# Fitting a nanobody to a bacterial endonuclease

The site on this bacterial endonuclease mixes oily side chains, charged lysines and polar backbone groups across a strand, nearby helices and a C-terminal tail. A binder has to cover the oily parts while compensating any polar group it takes away from water.

Target sequence: MFHVYILESLKDKSQYVGFTQNLDLRLNYHNNKKVKSTKSKTPWKIIYTEKFDTRIEARSKEKYLKSATGRKFRKNLFRNSGD

Starting nanobody: QVQLVESGGGLVQAGGSLRLSCAASGRTDFLFFRAWFRRAPGKEREFVAAINLLQGYFYYTDSVKGRFTISRDHAKNTVSLQMNSLRPEDTAVYYCAASYAVSRQEEHVNSWGQGTRVTVSA

Structure prediction before any mutation:
Amino acid sequence: MFHVYILESLKDKSQYVGFTQNLDLRLNYHNNKKVKSTKSKTPWKIIYTEKFDTRIEARSKEKYLKSATGRKFRKNLFRNSGD
Amino acid sequence: QVQLVESGGGLVQAGGSLRLSCAASGRTDFLFFRAWFRRAPGKEREFVAAINLLQGYFYYTDSVKGRFTISRDHAKNTVSLQMNSLRPEDTAVYYCAASYAVSRQEEHVNSWGQGTRVTVSA
Repeated sequence: MFHVYILESLKDKSQYVGFTQNLDLRLNYHNNKKVKSTKSKTPWKIIYTEKFDTRIEARSKEKYLKSATGRKFRKNLFRNSGD
Repeated sequence: QVQLVESGGGLVQAGGSLRLSCAASGRTDFLFFRAWFRRAPGKEREFVAAINLLQGYFYYTDSVKGRFTISRDHAKNTVSLQMNSLRPEDTAVYYCAASYAVSRQEEHVNSWGQGTRVTVSA
């Protein structure tokens, strides 16, 4: 069981894309400043989760969401999301 | 595979209150966002409120802020919309929605309920 997720920083609204087998644990790591790439912009809220049965599928989706096309998709998905 | 059933709609006078409920069943543990949308006669379906079931963040459209409250009941696997200070313009069919992303756009909803009618008389 793998989760692809997107975080939005409450500090500056920047986004982070990741994947994990344990969503609750990983979210706590981000918000307890245990993840180097995200600690400077805590706290984070989750705005997207998608479940996959395999690591290969989850990694493929993560790579897509991090691509130029994926950034365009994310901008459309979250347009007018507000707070 | 997710089934959503709304209840609690009805007829109420302006200034009154209603509480809508949305019961979820099936594969609910993979769709962590719940929302209410509504469709007034002759209008497109519009976003009303949403809740993030993982962290408890909630979202409201501006026209309902301070009047409507979205909440959840873990024991019954339900999400509710408490609607206070109702106005005739709140008259609509209200739909429960589930999704894997918070979005105010109906095209990104993964599952819909069948709707419950709310009529607010002047």

All structures and changes in binding here are predictions, not measurements. Each candidate mutates the reference, meaning the best nanobody so far. Numbering runs sequentially along each chain, with no antibody scheme, and residues belong to the nanobody unless marked as the target's. Its binding loops are CDR1, CDR2 and CDR3.

## The target's strand around Ile46 and Thr49

Does tyrosine in place of Phe32, with arginine in place of Ser103, help or hurt?

Result: It hurts predicted binding badly. In the reference, Phe32 rests against target Thr49 and Ser103 hydrogen-bonds to the backbone of target Leu77. The candidate has no reliable bound structure. Arginine may be too bulky for serine's spot, but either mutation could be responsible.

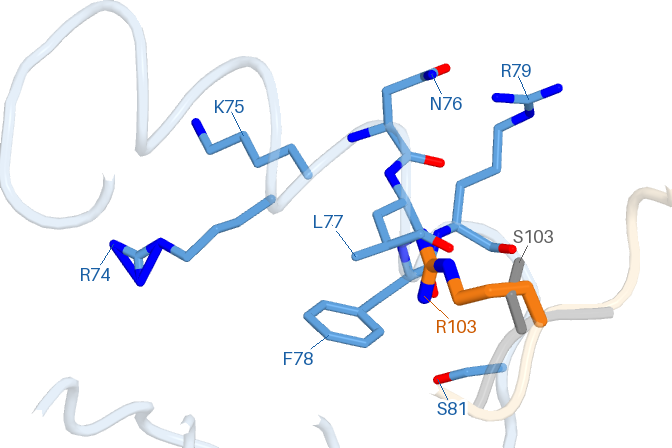
Arginine in place of Ser103, overlaid on the reference pose near target Leu77, with the old side chain gray, the new one orange and target residues blue. Dashes in these pictures mark polar contacts in a single prediction; the text goes by what most predictions agree on, which may be fewer bonds.

With histidine in place of Phe32 alone, does the candidate retain, exceed or fall short of the reference's binding?

Result: It is predicted to fall far short. A smaller, more polar ring replaces the one against target Thr49, and the nanobody can no longer be placed with confidence. The starting interface may depend on that packing.

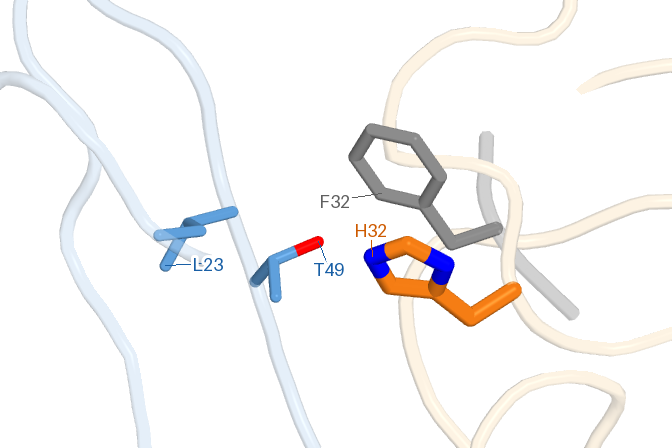
Histidine in place of Phe32, beside target Leu23 and Thr49.

What happens to binding with aspartate in place of Asn52 and phenylalanine in place of Leu54?

Result: It likely drops sharply. Both original residues meet target Ile46, Asn52 by bonding to its backbone and Leu54 by packing. No dependable pose emerges. Aspartate's side chain cannot donate a hydrogen bond as asparagine's can, and phenylalanine may crowd the site.

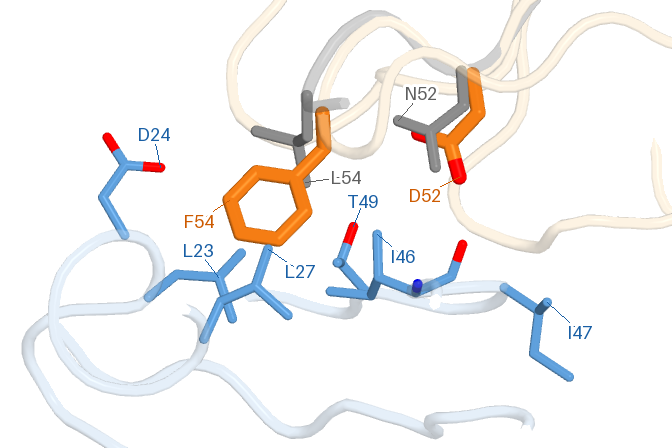
Aspartate in place of Asn52 and phenylalanine in place of Leu54, overlaid near target Leu27 and Ile46.

## CDR3 and the target's C-terminal end

Does it help or hurt to put aspartate in place of Gln55, tyrosine in place of both Ala101 and His108, and histidine in place of Arg104?

Result: It hurts greatly in the model. Gln55 normally bonds to the backbone of target Trp44 and Ile46, Arg104 holds the tail, and Ala101 and His108 touch target Leu77. With so much changed and no trustworthy pose, the cause stays open.

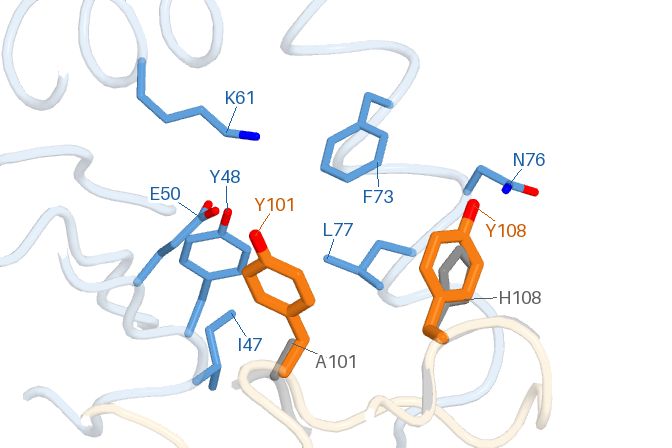
Tyrosines in place of Ala101 and His108, overlaid near target Tyr48 and Leu77.

Is binding retained with tyrosine in place of Arg27, serine in place of Tyr100, tryptophan in place of Ala101 and isoleucine in place of His108?

Result: Computed binding falls far short. Removing Arg27 should ease repulsion from target Lys51, yet no convincing complex forms. Ala101 sits against target Tyr48 and Leu77, where tryptophan may not fit, though losing the packing of Tyr100 or His108 could also matter.

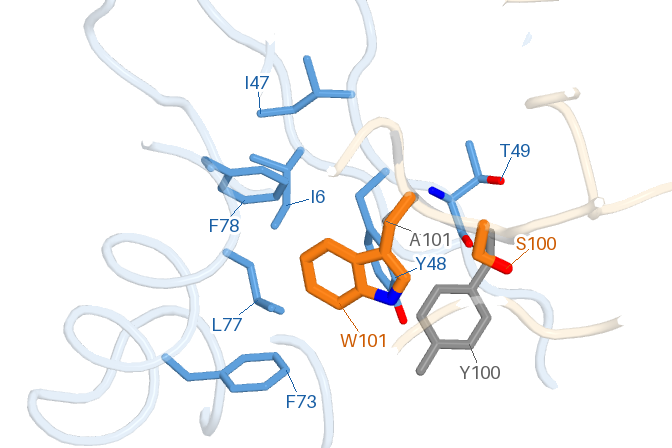
Serine in place of Tyr100 and tryptophan in place of Ala101, near target Tyr48 and Leu77.

What happens with leucine in place of Val102, phenylalanine in place of Ser103, tyrosine in place of Arg104 and glutamine in place of His108?

Result: Binding likely goes down steeply. In the reference, Val102 pairs backbone to backbone with target Ile47, while Ser103 and Arg104 bond to the target backbone at Leu77, Asn80 and Ser81. The new pose is uncertain, but reshaping three consecutive residues plausibly disrupts this network.

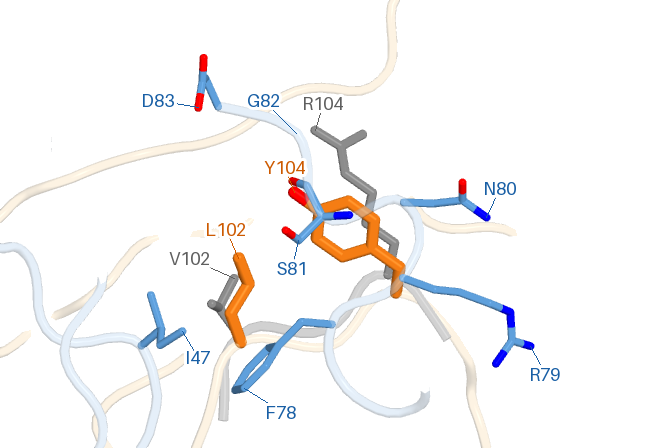
Leucine in place of Val102 and tyrosine in place of Arg104, overlaid near target Ile47 and Asn80.

Does serine in place of Phe30, with tryptophan in place of Gln105, help or hurt?

Result: It helps predicted binding, and this candidate becomes the reference. Ser30 keeps phenylalanine's contact with target Lys51 but gives up target Met1. Trp105 preserves the bond to the backbone of target Arg79 and adds packing against target Arg79 and Ser81. Either mutation could supply the gain.

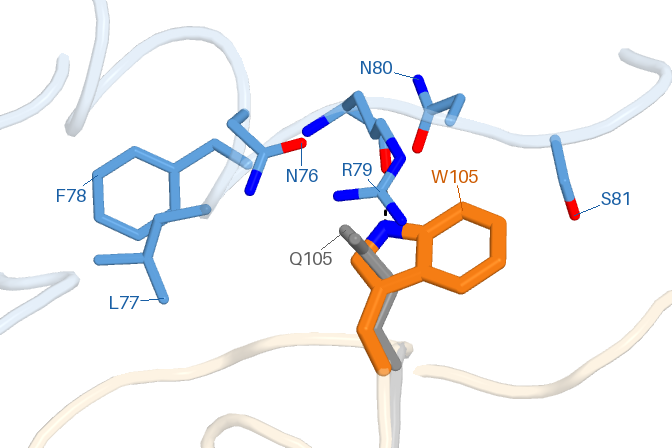
Tryptophan in place of Gln105, beside target Arg79 and Ser81.

## Around target Lys51, Thr49 and Leu77

With glycine in place of Asp29, does binding match, exceed or fall short of the reference?

Result: It falls short in the prediction. Asp29 forms a salt bridge with target Lys51, whereas glycine makes no lasting contact. Elsewhere, Ala101 loses target Phe78, and Trp105 trades packing on target Ser81 for a bond to target Asn76. The lost charge pair is the simplest explanation.

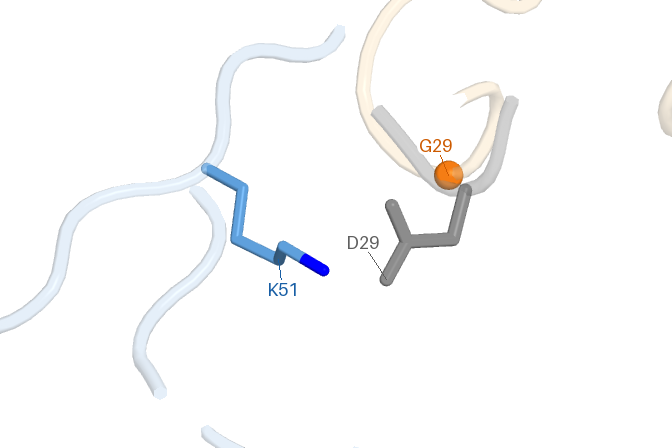
Glycine in place of Asp29, beside target Lys51.

What becomes of binding with aspartate in place of Tyr59, leucine in place of Val102, serine in place of Arg104 and glutamine in place of His108?

Result: It likely falls a long way. In the reference, Tyr59 hydrogen-bonds to target Lys45, Val102 lies against target Ile47 and His108 against target Leu77, while Arg104 only grazes target Asn80. Aspartate might seem a natural partner for lysine, but there is no credible pose to show such a pairing.

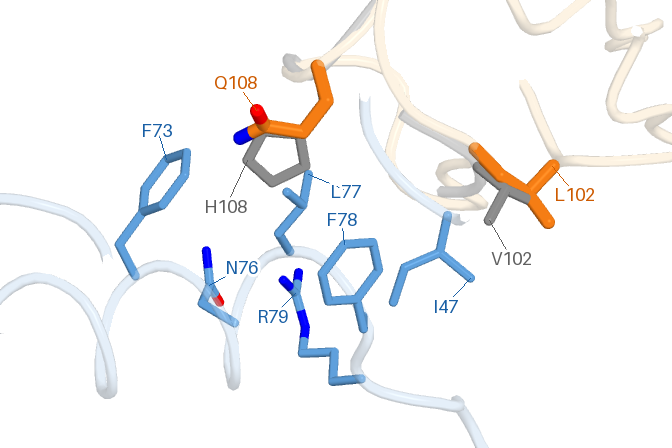
Leucine in place of Val102 and glutamine in place of His108, overlaid near target Ile47 and Leu77.

Does it help or hurt to combine histidine in place of Phe32, glutamine in place of Trp105, and threonine in place of both Phe58 and His108?

Result: It helps modelled binding, and all four mutations enter the reference. Phe32 only brushes target Leu23 and Thr49 by this stage, whereas His32 hydrogen-bonds to that threonine. The restored Gln105 bonds to target Arg79 without tryptophan's packing, Thr108 keeps the contact with target Leu77, and position 58 has no stable contact either way.

No single mutation can take the credit. Still, the histidine that is so costly in the starting design is accepted here, which suggests that its effect depends on the surrounding sequence.

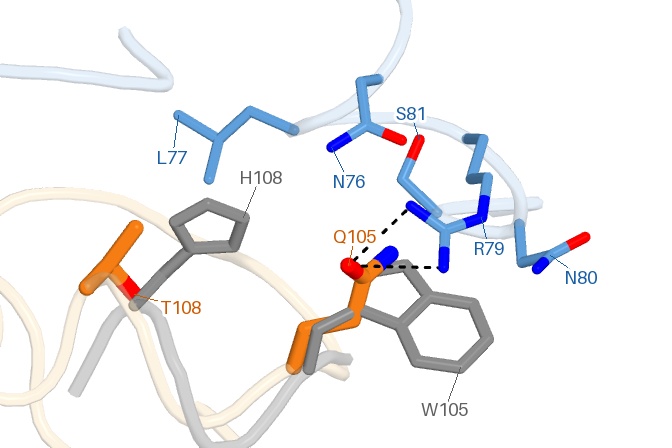
Glutamine in place of Trp105 and threonine in place of His108, near target Leu77 and Arg79.

## Along the target's strand and tail

Does a candidate with leucine in place of Gln55 retain the reference's binding?

Result: It is expected to fall far short. Gln55 lies against target Leu27 and Lys45 while bonding to the backbone of target Trp44 and Ile46. Leucine offers similar bulk without the amide, and yields no reliable pose. Those hydrogen bonds therefore look important.

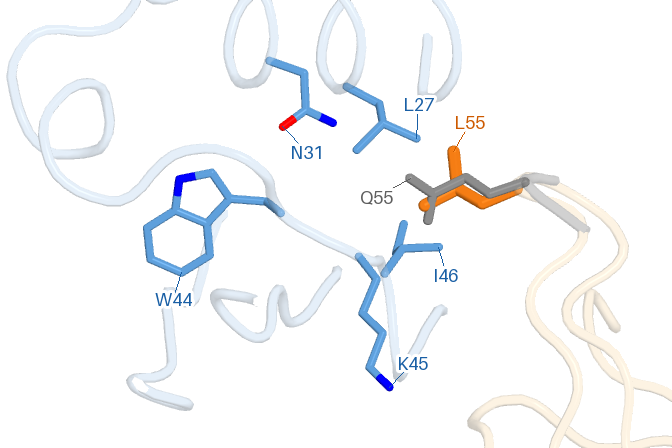
Leucine in place of Gln55, overlaid near target Trp44, Lys45 and Ile46.

What happens to binding with histidine in place of Tyr100?

Result: It likely stays put, and the reference keeps tyrosine. His100 preserves the backbone pairing with target Thr49, adds another bond to that backbone and touches target Tyr48 and Glu50. Ala101 and Gln105 also pick up contacts with target Leu77. The contacts do not explain why this brings no gain.

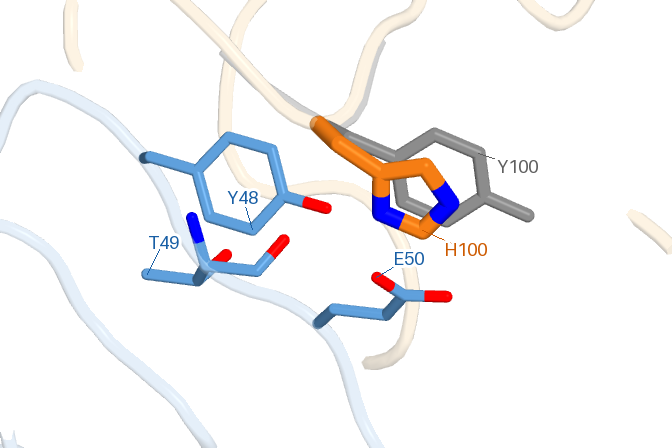
Histidine in place of Tyr100, beside target Tyr48, Thr49 and Glu50.

Do aspartate in place of Asn52, glutamate in place of Tyr57, arginine in place of Tyr59 and valine in place of Ser103 help or hurt?

Result: They hurt predicted binding severely. Both tyrosines lean on target Lys45, and Tyr57 also meets target Leu10. The candidate finds no settled pose. Charged replacements may spoil that packing, while the other mutations threaten bonds to the target backbone at Ile46 and Leu77.

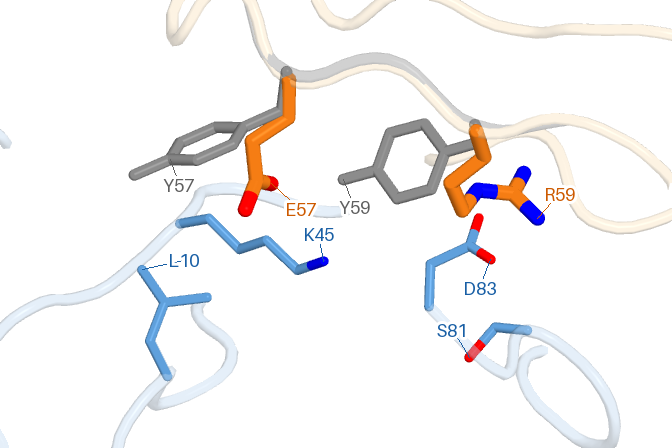
Glutamate in place of Tyr57 and arginine in place of Tyr59, overlaid near target Leu10 and Lys45.

Is the reference matched with glutamate in place of Asp29, arginine in place of His32, aspartate in place of Asn52 and phenylalanine in place of Arg104?

Result: Modelled binding falls far short. The original residues make polar contacts with target Lys51, Thr49, Ile46 and Asn80, respectively. Glutamate preserves its position's charge, but the other three mutations alter theirs. Without a dependable structure, none can be singled out.

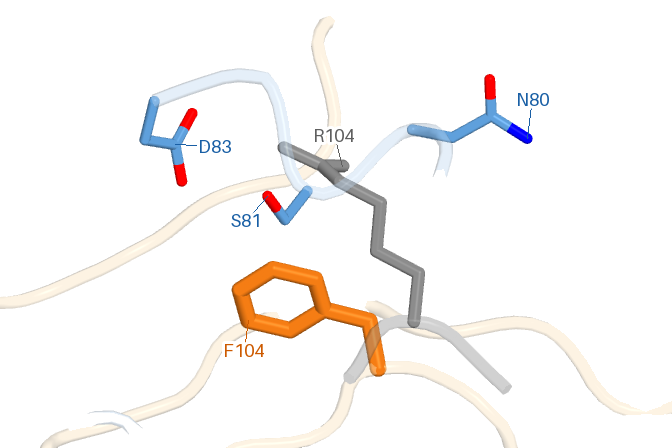
Phenylalanine in place of Arg104, overlaid near target Asn80 and Ser81.

How does binding respond to alanine in place of Phe33, proline in place of Asn52, glycine in place of Ser103 and arginine in place of Glu107?

Result: It likely plunges. Phe33 covers target Ile46, Ile47 and Tyr48, a span alanine is too small to match. Proline and glycine remove hydrogen-bonding side chains, while Glu107 only skims the target. Several losses may add up, though the candidate's pose is unresolved.

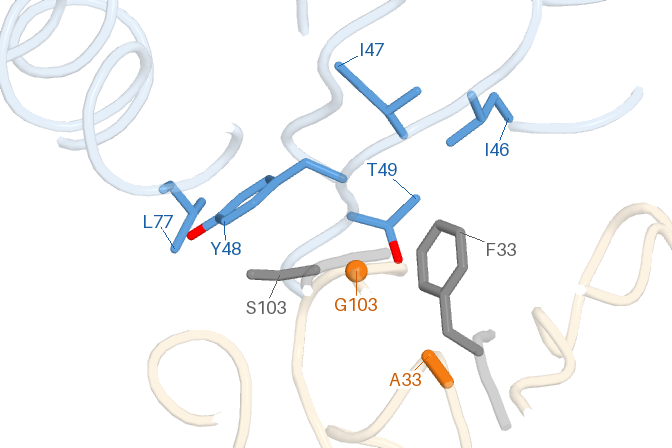
Alanine in place of Phe33 and glycine in place of Ser103, near target Ile47 and Leu77.

Does tyrosine in place of Phe33, with alanine in place of Ser103, help or hurt?

Result: It hurts computed binding heavily. One hydroxyl is added and another removed, leaving no convincing pose. Tyrosine's may be unwelcome against the target strand, or serine's may be needed to bond to the backbone of target Leu77.

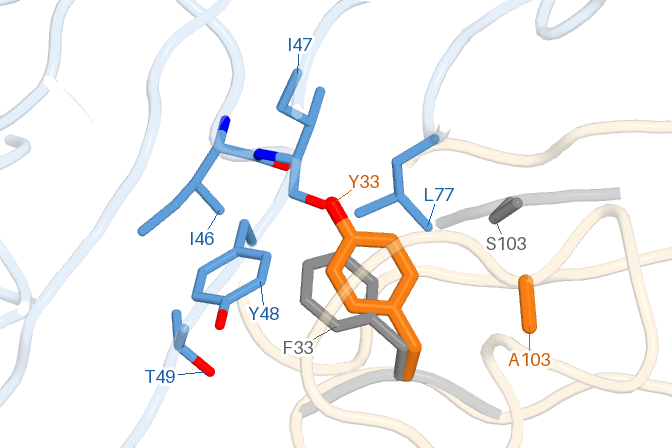
Tyrosine in place of Phe33 and alanine in place of Ser103, overlaid near target Ile47 and Leu77.

With phenylalanine in place of Tyr59, does the candidate retain, exceed or fall short of the reference's binding?

Result: It is predicted to fall short. The ring still rests on target Lys45, but the hydrogen bond to it disappears with the hydroxyl. That bond appears useful, and new packing between Ser103 and target Leu77 does not make up the loss.

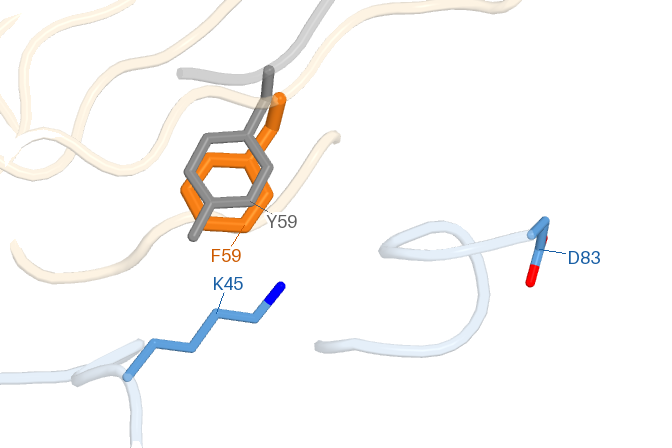
Phenylalanine in place of Tyr59, beside target Lys45 and Asp83.

What happens to binding with asparagine in place of Tyr100?

Result: It likely goes up, making this candidate the reference. Asn100 keeps the backbone pairing with target Thr49 and adds another bond to that backbone. Ala101 gains packing on target Leu77, and Gln105 a bond to its backbone. Histidine makes these same contacts without benefit, so they cannot be the whole explanation. Perhaps the smaller amide makes them with less strain.

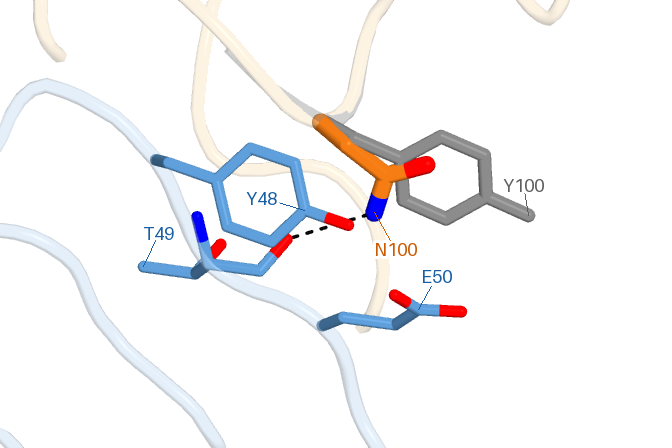
Asparagine in place of Tyr100, beside target Tyr48, Thr49 and Glu50.

## The whole interface

The best design overall has serine in place of Phe30, histidine in place of Phe32, asparagine in place of Tyr100, and threonine in place of both Phe58 and His108. It is predicted to bind far better than the start, with a confidently modelled interface.

Final nanobody: QVQLVESGGGLVQAGGSLRLSCAASGRTDSLHFRAWFRRAPGKEREFVAAINLLQGYTYYTDSVKGRFTISRDHAKNTVSLQMNSLRPEDTAVYYCAASNAVSRQEETVNSWGQGTRVTVSA

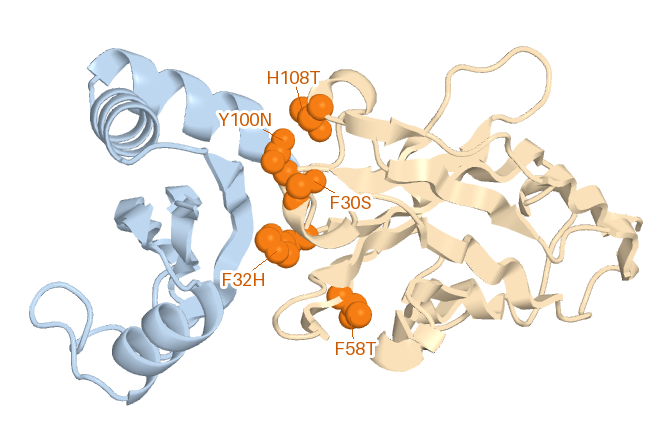
The final complex, with the target pale blue, the nanobody pale orange and side chains that differ from the start as orange spheres.

The predictions favor a binder that satisfies the target's backbone. Along the strand, that means amides at positions 52, 55 and 100, plus backbone pairing from Asn100 and Val102. Toward the tail, Ser103, Arg104 and Gln105 supply the hydrogen bonds. Around this network, Phe33, Leu54 and Tyr57 provide packing, Asp29 pairs with target Lys51, and the hydroxyl of Tyr59 reaches target Lys45. Histidine suits position 32 only in some sequence contexts.

Single mutations argue against removing the amide at 55, the acid at 29 or the hydroxyl at 59. More tentatively, because these mutations come only in groups, the predictions favor avoiding aspartate at 52, large rings at 101 and leucine at 102, and leaving Phe33, Ser103 and Arg104 as they are.